Mutating a minibinder against a PIN family toxin

The target is a putative toxin-antitoxin system toxin component, PIN family, from a Candidatus Methanomethylophilaceae archaeon.

Target sequence: MTDIIYAVIDTNVLVSSVLSDKDSPSMTVVRAIRDGEIRPVFSSHLLREYRRVLTRKELGINNRTVYELLNLFDTSAPFGVESIDQGSSSPDMKSNPIFDMVEATRDRGTYLVTGNTERFPSESYVLTPGQMVDKLDSAYVRHACAH

Starting binder sequence: ENFIYVGAGSEIELSAEDRAILSRFNANANRLSPEQRRELRDFIRRLVRRQIGIEGVDDENLFEVEDEDDDYFMFRARRGPGSQLIFVPAELFR

The two are predicted to dock like this:
């Protein structure tokens, strides 16, 4: 039973989860992380980005909510996975550091979940939150039928 | 908005006196000098240690700066194999 899904979560998905309705696809992705259905892949750099973005005054996210999201990804969370710390091989143009992290962890089948798929190469593993929710629903059906 | 966030859902409300001291580092100085930023960090460290009851413990491995930015400080308090993430939001010192 190896239906655990690995994913890098673009920061805009976390922001959307707070600013959208409680039934939004982004919130559903966050719940899936909390429930252990998605194991997030991240680096120290990505965690710092989450911290800096979620604390921006202009977003108006209350401090308890910010803390709860940051604590979800904290290394003490049972499903947090410290990702690889590898140097990108080359480009002075690391315009997509989260995509590089996805590429580096493709041996685990890592997905990228982002609200802006147009910013990334058109790959089957680059999903919107809604597409990830569809994948989670399909995995649940297969699991239930197997029992 | 006078809270430090500790562990799973805990909050510590700061006294008016401690908040007044923090406000002296006010945010028209988003560009605190390295020395001023160090002083702010040291005050917040002592304040948090007092609030969580480890003020008299000198072991630096029990309480460390995890991360900091203009908009927050993050600390980690360790006890045995476990640890707690501590979040100090900008409203307390800007």
């Amino acid at each position: 039973m190896t239906d655990i899904i690995y994913a890098v979560i673009d920061t805009n998905v976390l922001v959307s989860s707070v600013l959208s309705d409680k039934d939004s696809p982004s919130m559903t992705v966050v719940r899936a992380i909390r429930d252990g259905e998605i194991r997030p892949v991240f680096s120290s750099h990505l965690l710092r980005e989450y911290r800096r973005v979620l604390t921006r005054k202009e977003l108006g996210i209350n401090n308890r909510t910010v803390y709860e999201l940051l604590n979800l990804f904290d290394t003490s969370a049972p499903f947090g996975v410290e990702s690889i710390d590898q140097g990108s091989s080359s480009p002075d143009m690391k315009s997509n550091p989260i995509f590089d992290m996805v590429e580096a962890t493709r041996d685990r089948g890592t997905y990228l979940v982002t609200g802006n798929t147009e910013r990334f190469p058109s790959e089957s593993y680059v999903l919107t939150p809604g597409q990830m929710v569809d994948k989670l629903d399909s995995a649940y059906v297969r699991h239930a039928c197997a029992h | 908005e006078n809270f430090i966030y500790v562990g799973a859902g805990s909050e510590i409300e700061l006294s008016a006196e401690d908040r007044a001291i923090l406000s002296r580092f006010n945010a028209n100085a988003n560009r605190l000098s390295p020395e001023q930023r160090r002083e702010l960090r040291d005050f917040i460290r002592r304040l948090v240690r007092r609030q969580i009851g480890i003020e008299g413990v000198d072991d630096e491995n029990l309480f460390e700066v995890e991360d900091e930015d203009d908009d927050y400080f993050m600390f980690r308090a360790r006890r045995g194999p476990g640890s707690q993430l501590i979040f100090v939001p900008a409203e307390l010192f800007r």

All structures and binding changes here are computed by a model that scores predicted interfaces, and none is measured.

What does F87L do to the starting binder? It makes it far inferior by the score. F87, on the binder's fifth strand, rests against target residues T55, N63, V66 and Y67, and with leucine the model cannot place the binder confidently. Leucine is also hydrophobic, so the patch probably needs the broad, flat ring too.

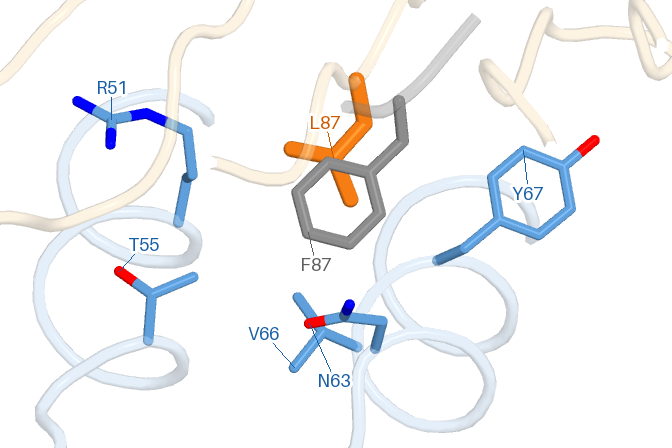
F87L near target R51, T55, N63, V66 and Y67, with the old side chain gray, the new one orange and target residues blue. The close-ups each come from a single predicted structure, whose polar contacts are dashed; the text goes by what most predictions agree on, which may be fewer bonds.

How does G7S/S33T/Y72F/P89D compare with the start? This candidate is far inferior by the score, and its pose is uncertain. In the starting binder, G7 makes a backbone hydrogen bond to target Y67, Y72 lies against target R51 and T55, and P89 meets target N63, while S33 has no lasting contact. Lost backbone freedom, a missing hydroxyl or a new charge could each be responsible.

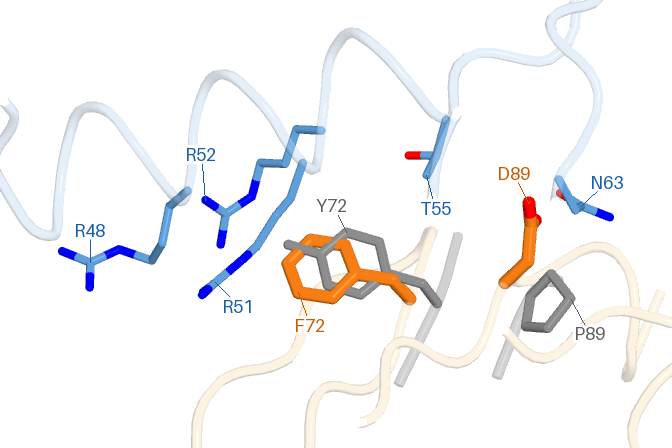
Y72F and P89D, overlaid on the earlier pose, near target R48, R51, R52, T55 and N63.

What about D67F/S83G/L85I/F87Y? By the score it is far inferior, with no reliable pose. Binder D67 loses the charge that pairs with target R51, and S83 only grazes the target to begin with. L85, which has a backbone hydrogen bond to target Y67 and leans on target D74, becomes beta-branched, and the F87 ring gains a hydroxyl. No one mutation can be blamed.

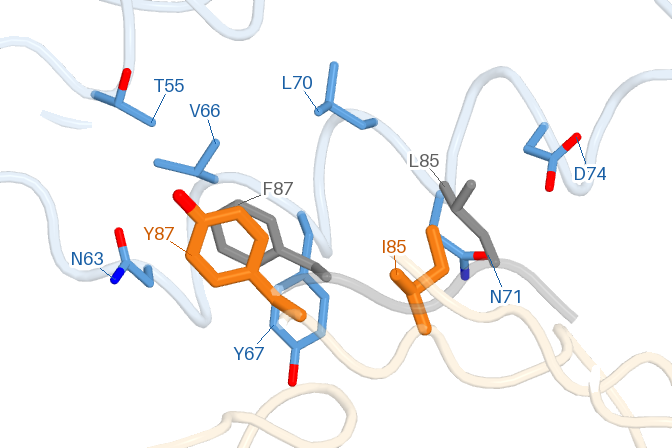
F87Y and L85I near target T55, N63, V66, Y67, L70, N71 and D74.

Where does Y5R/E11Q/D67T/L85I stand? It is far inferior to the start by the score and has no settled pose. Y5, on the binder's first strand, normally lies against target N63, R64 and Y67. Arginine there would bring positive charge near R64, just as E11Q and D67T remove salt bridges to target R64 and R51. That looks unsuited to an arginine-rich surface, though L85I may contribute.

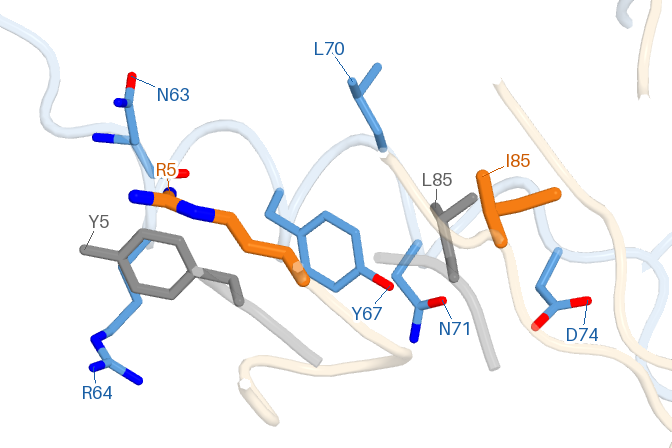
Y5R and L85I near target N63, R64, Y67, L70, N71 and D74.

How does G9N/E66Q/R76L/F87Y fare? The score marks it as far inferior, and the model finds no dependable pose. E66Q removes a negative charge close to target D74, which might seem helpful, but R76L removes the salt bridge to that same residue. The F87 ring changes too, as does G9, a loop residue skimming target R64 and Y67, so the effects cannot be separated.

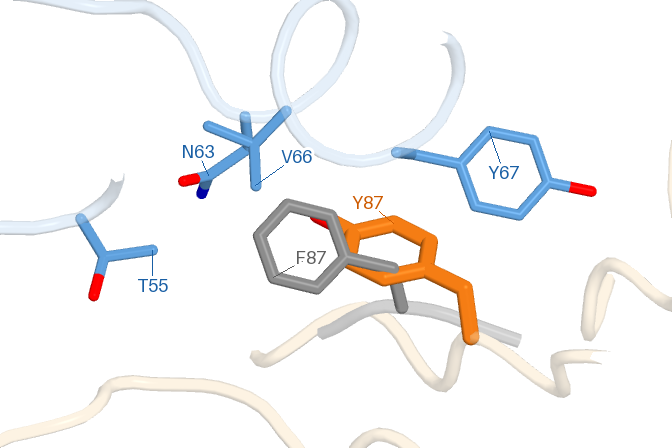
F87Y near target T55, N63, V66 and Y67.

What happens with E11L alone? The candidate is far inferior by the score. E11, on the binder's second strand, forms a salt bridge with target R64. Leucine cannot pair with that charge, and the pose becomes uncertain, suggesting that the bridge helps hold the starting binder in place.

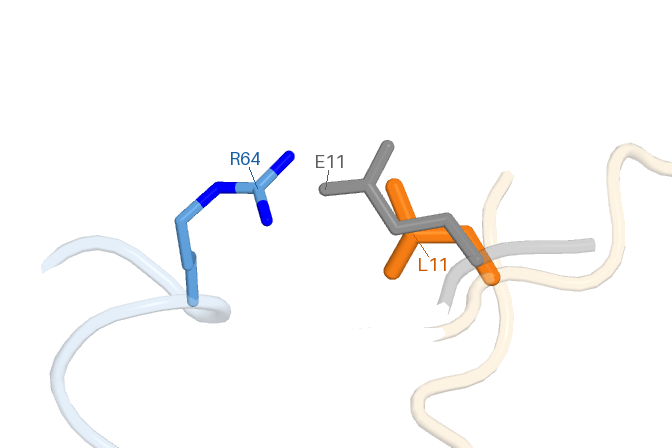
E11L, overlaid on the earlier pose, near target R64.

What is the effect of A8G/F87E? It leaves the binder far inferior by the score, without a trustworthy pose. A8 only brushes target Y67, whereas F87E puts a carboxylate where a ring covers target V66 and Y67. Burying that charge is the likelier problem, although the added flexibility of glycine is not tested separately.

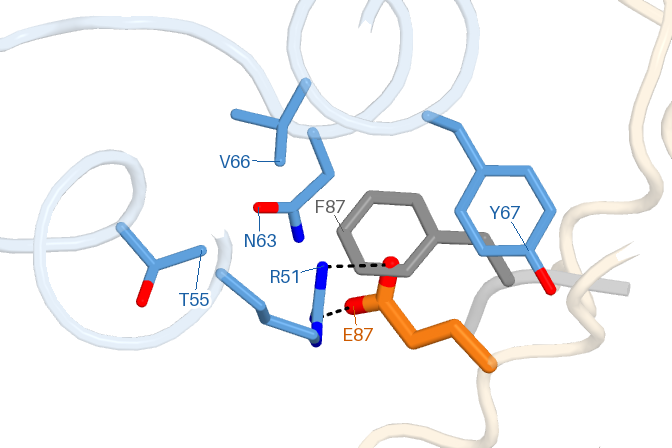
F87E near target R51, T55, N63, V66 and Y67.

How does the model judge G7Y/G9E/D69W/L85E? It is far inferior by the score, and its placement is unresolved. Two binder loop glycines near target Y67 acquire large side chains, D69 gives up its salt bridge to target R52, and L85E sets an acid beside target D74. Crowding, lost attraction and repulsion are all plausible causes.

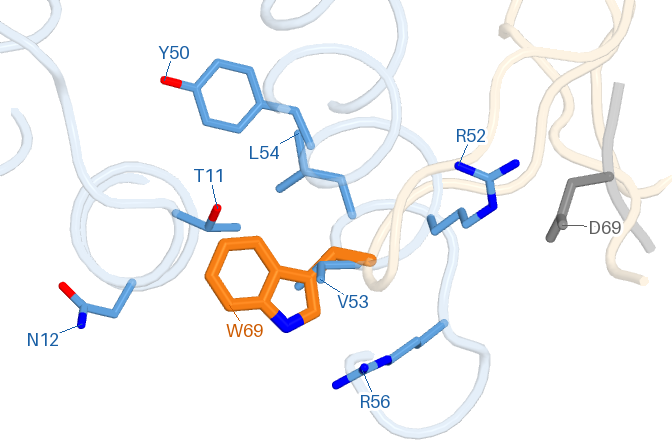
D69W, overlaid on the earlier pose, near target T11, N12, Y50, R52, V53, L54 and R56.

What does R76Q do by itself? By the score, the result is far inferior. R76, on the binder's fourth strand, pairs with target D74, and with glutamine no convincing pose emerges. Glutamine can form hydrogen bonds but is shorter and neutral, so arginine's charge or reach appears to matter.

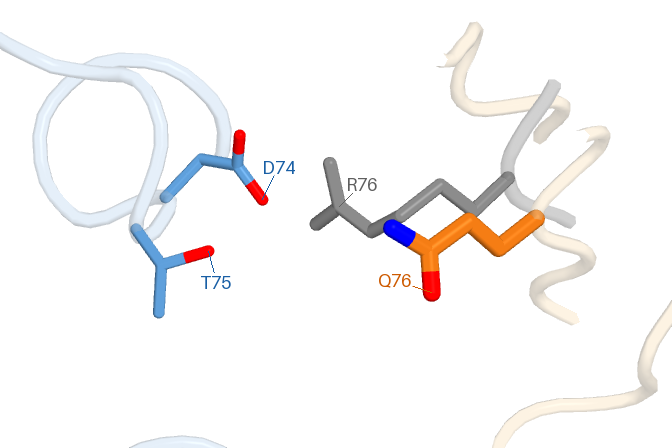
R76Q, overlaid on the earlier pose, near target D74 and T75.

And L85Y? This candidate is far inferior by the score and cannot be positioned with confidence. Tyrosine keeps the backbone atoms that let L85 bond to target Y67, but its bulkier side chain may not fit beside target D74. A strand pushed out of place could lose that bond as well.

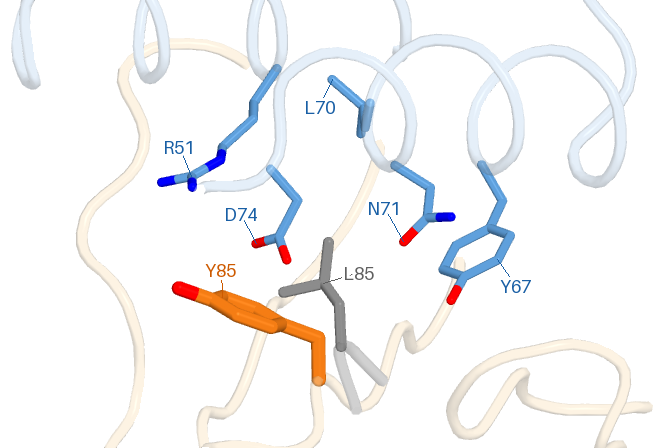
L85Y, overlaid on the earlier pose, near target R51, Y67, L70, N71 and D74.

How does N28P compare with the start? It is superior by the score and becomes the best design so far. This binder loop position has no lasting target contact as either residue, and F87 actually loses its contacts with target N63 and V66. The contacts do not explain the gain, though proline may help by stiffening the loop.

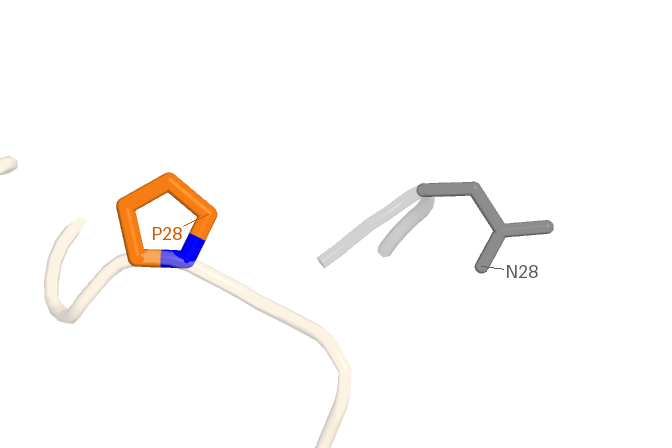
N28P, with the old binder overlaid on the new pose and no target residue close enough to be drawn.

What does D71N do on top of N28P? The candidate is superior by the score, and the mutation is carried forward. Binder D71 sits in a loop against target T55. Asparagine keeps that contact and adds a hydrogen bond to the T55 backbone. Its amide can donate a hydrogen bond where a carboxylate cannot, which may account for the gain.

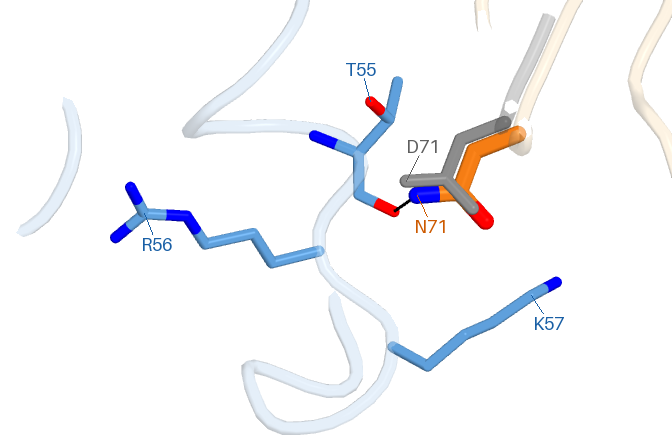
D71N near target T55, R56 and K57.

How does M74L/F75Y fare against the best design so far? By the score it is superior, so both mutations stay. On the binder's fourth strand, L74 lies against target R51 as methionine did, and position 75 has no regular target contact before or after. Elsewhere, F87 regains target V66 and reaches target L70, while binder E66 loses a salt bridge to target R51. Better hydrophobic packing may outweigh that loss, but neither mutation can take the credit alone.

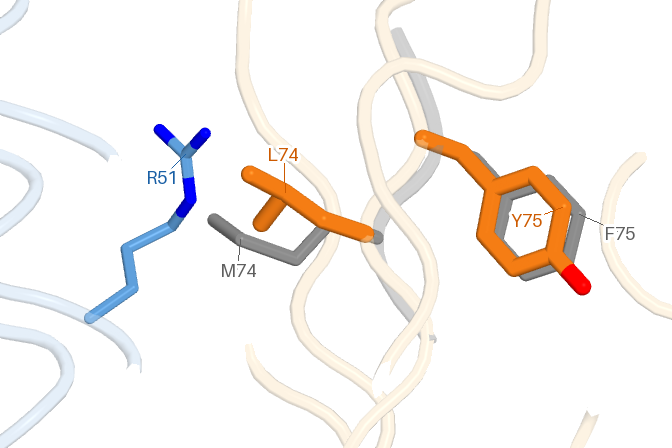
M74L and F75Y near target R51.

What comes of adding V6A/S23R/Q84M/L92V? The score rates it superior, making it the best design so far. Binder position 6 just grazes target Y67 as either valine or alanine, and the other three positions make no persistent target contact. The contacts offer no explanation, and any benefit to the binder's own fold is conjecture.

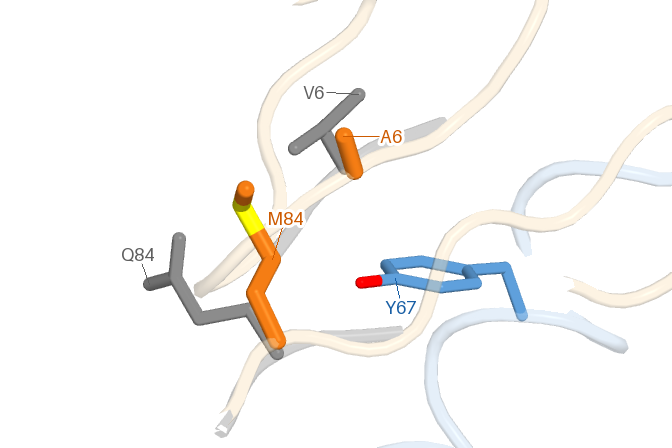
V6A and Q84M, with target Y67.

How does R76Y affect this design? It makes it far inferior by the score. Tyrosine still touches target D74 but cannot form the salt bridge. Binder S83 gains a hydrogen bond to target D74, and binder L85 shifts its packing from that residue to target Y67 and N71. Meanwhile, binder N71 loses its hydrogen bond to target T55, and F87 loses contact with T55 too. Together with R76Q, this suggests that the charge pair helps align the wider interface.

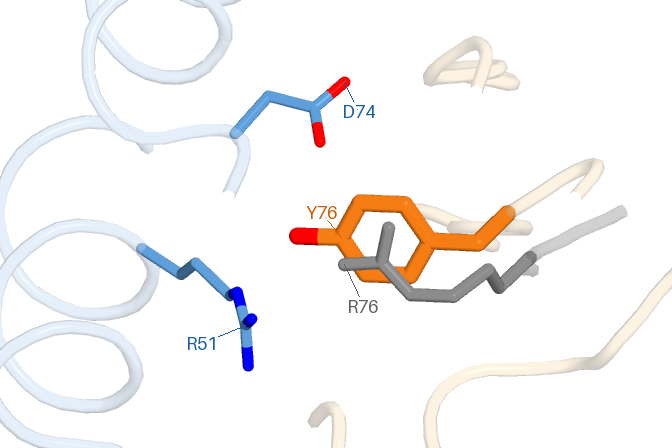
R76Y near target R51 and D74.

What is the verdict on F87W? It is far inferior by the score to the best design so far. Tryptophan keeps target T55, V66, Y67 and L70 and exchanges N63 for R51, while binder D67 picks up target R48. However, binder L85 loses its backbone hydrogen bond to target Y67, perhaps because the larger ring displaces the strand. Since the smaller leucine also fares badly, the site seems to favor phenylalanine's particular size and shape.

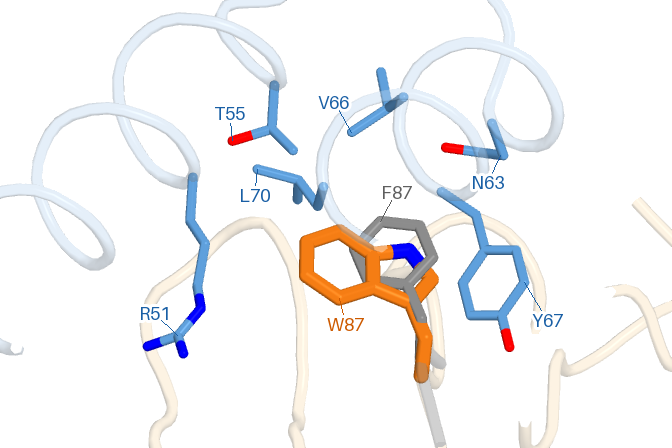
F87W near target R51, T55, N63, V66, Y67 and L70.

What does E11L do when made in the best design so far? The candidate is inferior by the score. The salt bridge to target R64 gives way to a glancing contact, and binder L85 loses its backbone hydrogen bond to target Y67. The penalty is milder than in the starting binder, possibly because the accumulated mutations steady the complex, but glutamate is favored in both settings.

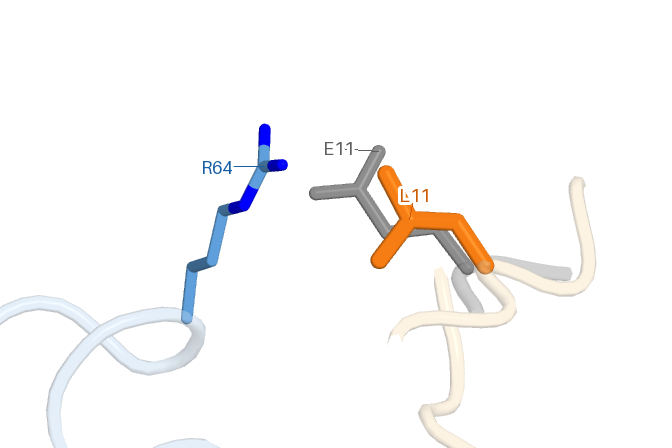
E11L near target R64.

How does L74K/L85F/F87D/E91D compare? By the score it is far inferior, and no clear pose remains. L74K brings a positive charge beside target R51, and L85F enlarges the side chain next to target L70 and D74. F87D replaces the central ring with an acid, while E91D shortens the side chain that hydrogen bonds to target N63. Any of these could contribute.

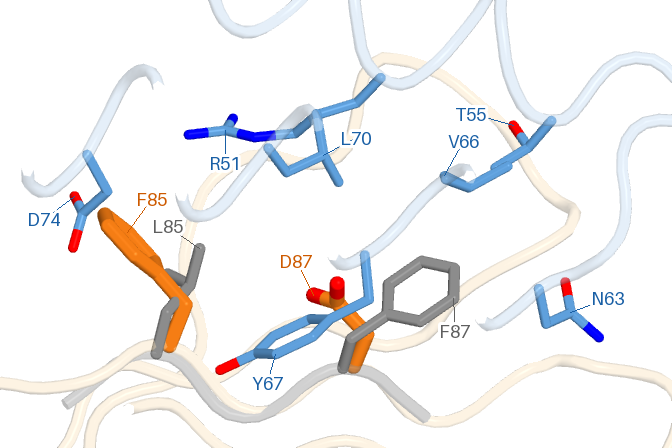
F87D and L85F, overlaid on the earlier pose, near target R51, T55, N63, V66, Y67, L70 and D74.

The best design overall carries V6A/S23R/N28P/D71N/M74L/F75Y/Q84M/L92V. It is far superior to the start by the score, and its interface is predicted with confidence.

Final binder sequence: ENFIYAGAGSEIELSAEDRAILRRFNAPANRLSPEQRRELRDFIRRLVRRQIGIEGVDDENLFEVEDEDDNYFLYRARRGPGSMLIFVPAEVFR

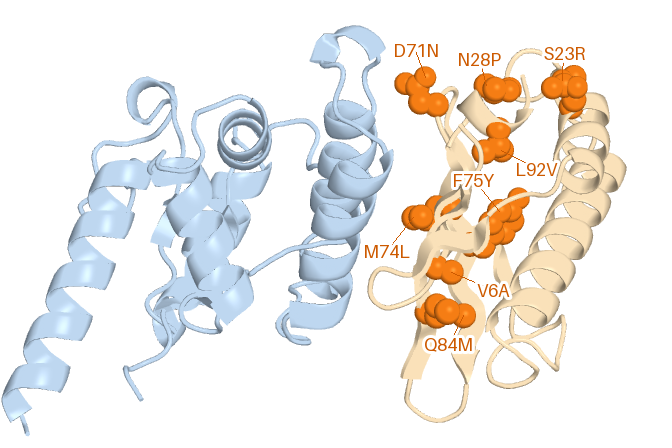
The final complex, with the target pale blue, the binder pale orange and side chains that differ from the start as orange spheres.

Against this target, the predictions favor a binder whose strands lie across the target's helices, with phenylalanine at binder position 87 covering target T55, N63, V66, Y67 and L70. Beside it they favor leucine at 85, against target L70 and D74, with its backbone hydrogen bond to target Y67 intact. Around this core they favor complementary charges, with binder R76 facing target D74 and binder E11 facing target R64. A neutral amide at binder position 71 suits the backbone of target T55.

The final model also uses binder D67 and D69 against target R51 and R52, Y5 and G7 near target Y67, Y72 and L74 against target R51, and P89 and E91 at target N63. These positions change only alongside others, so their individual requirements are less certain.

The predictions argue against shrinking or enlarging the ring at 87, putting a bulky aromatic at 85, or neutralizing the charges at 11 and 76. Placing an acid on the hydrophobic patch also looks unfavorable. They leave room for changes away from the interface, where most of the retained mutations make little or no target contact.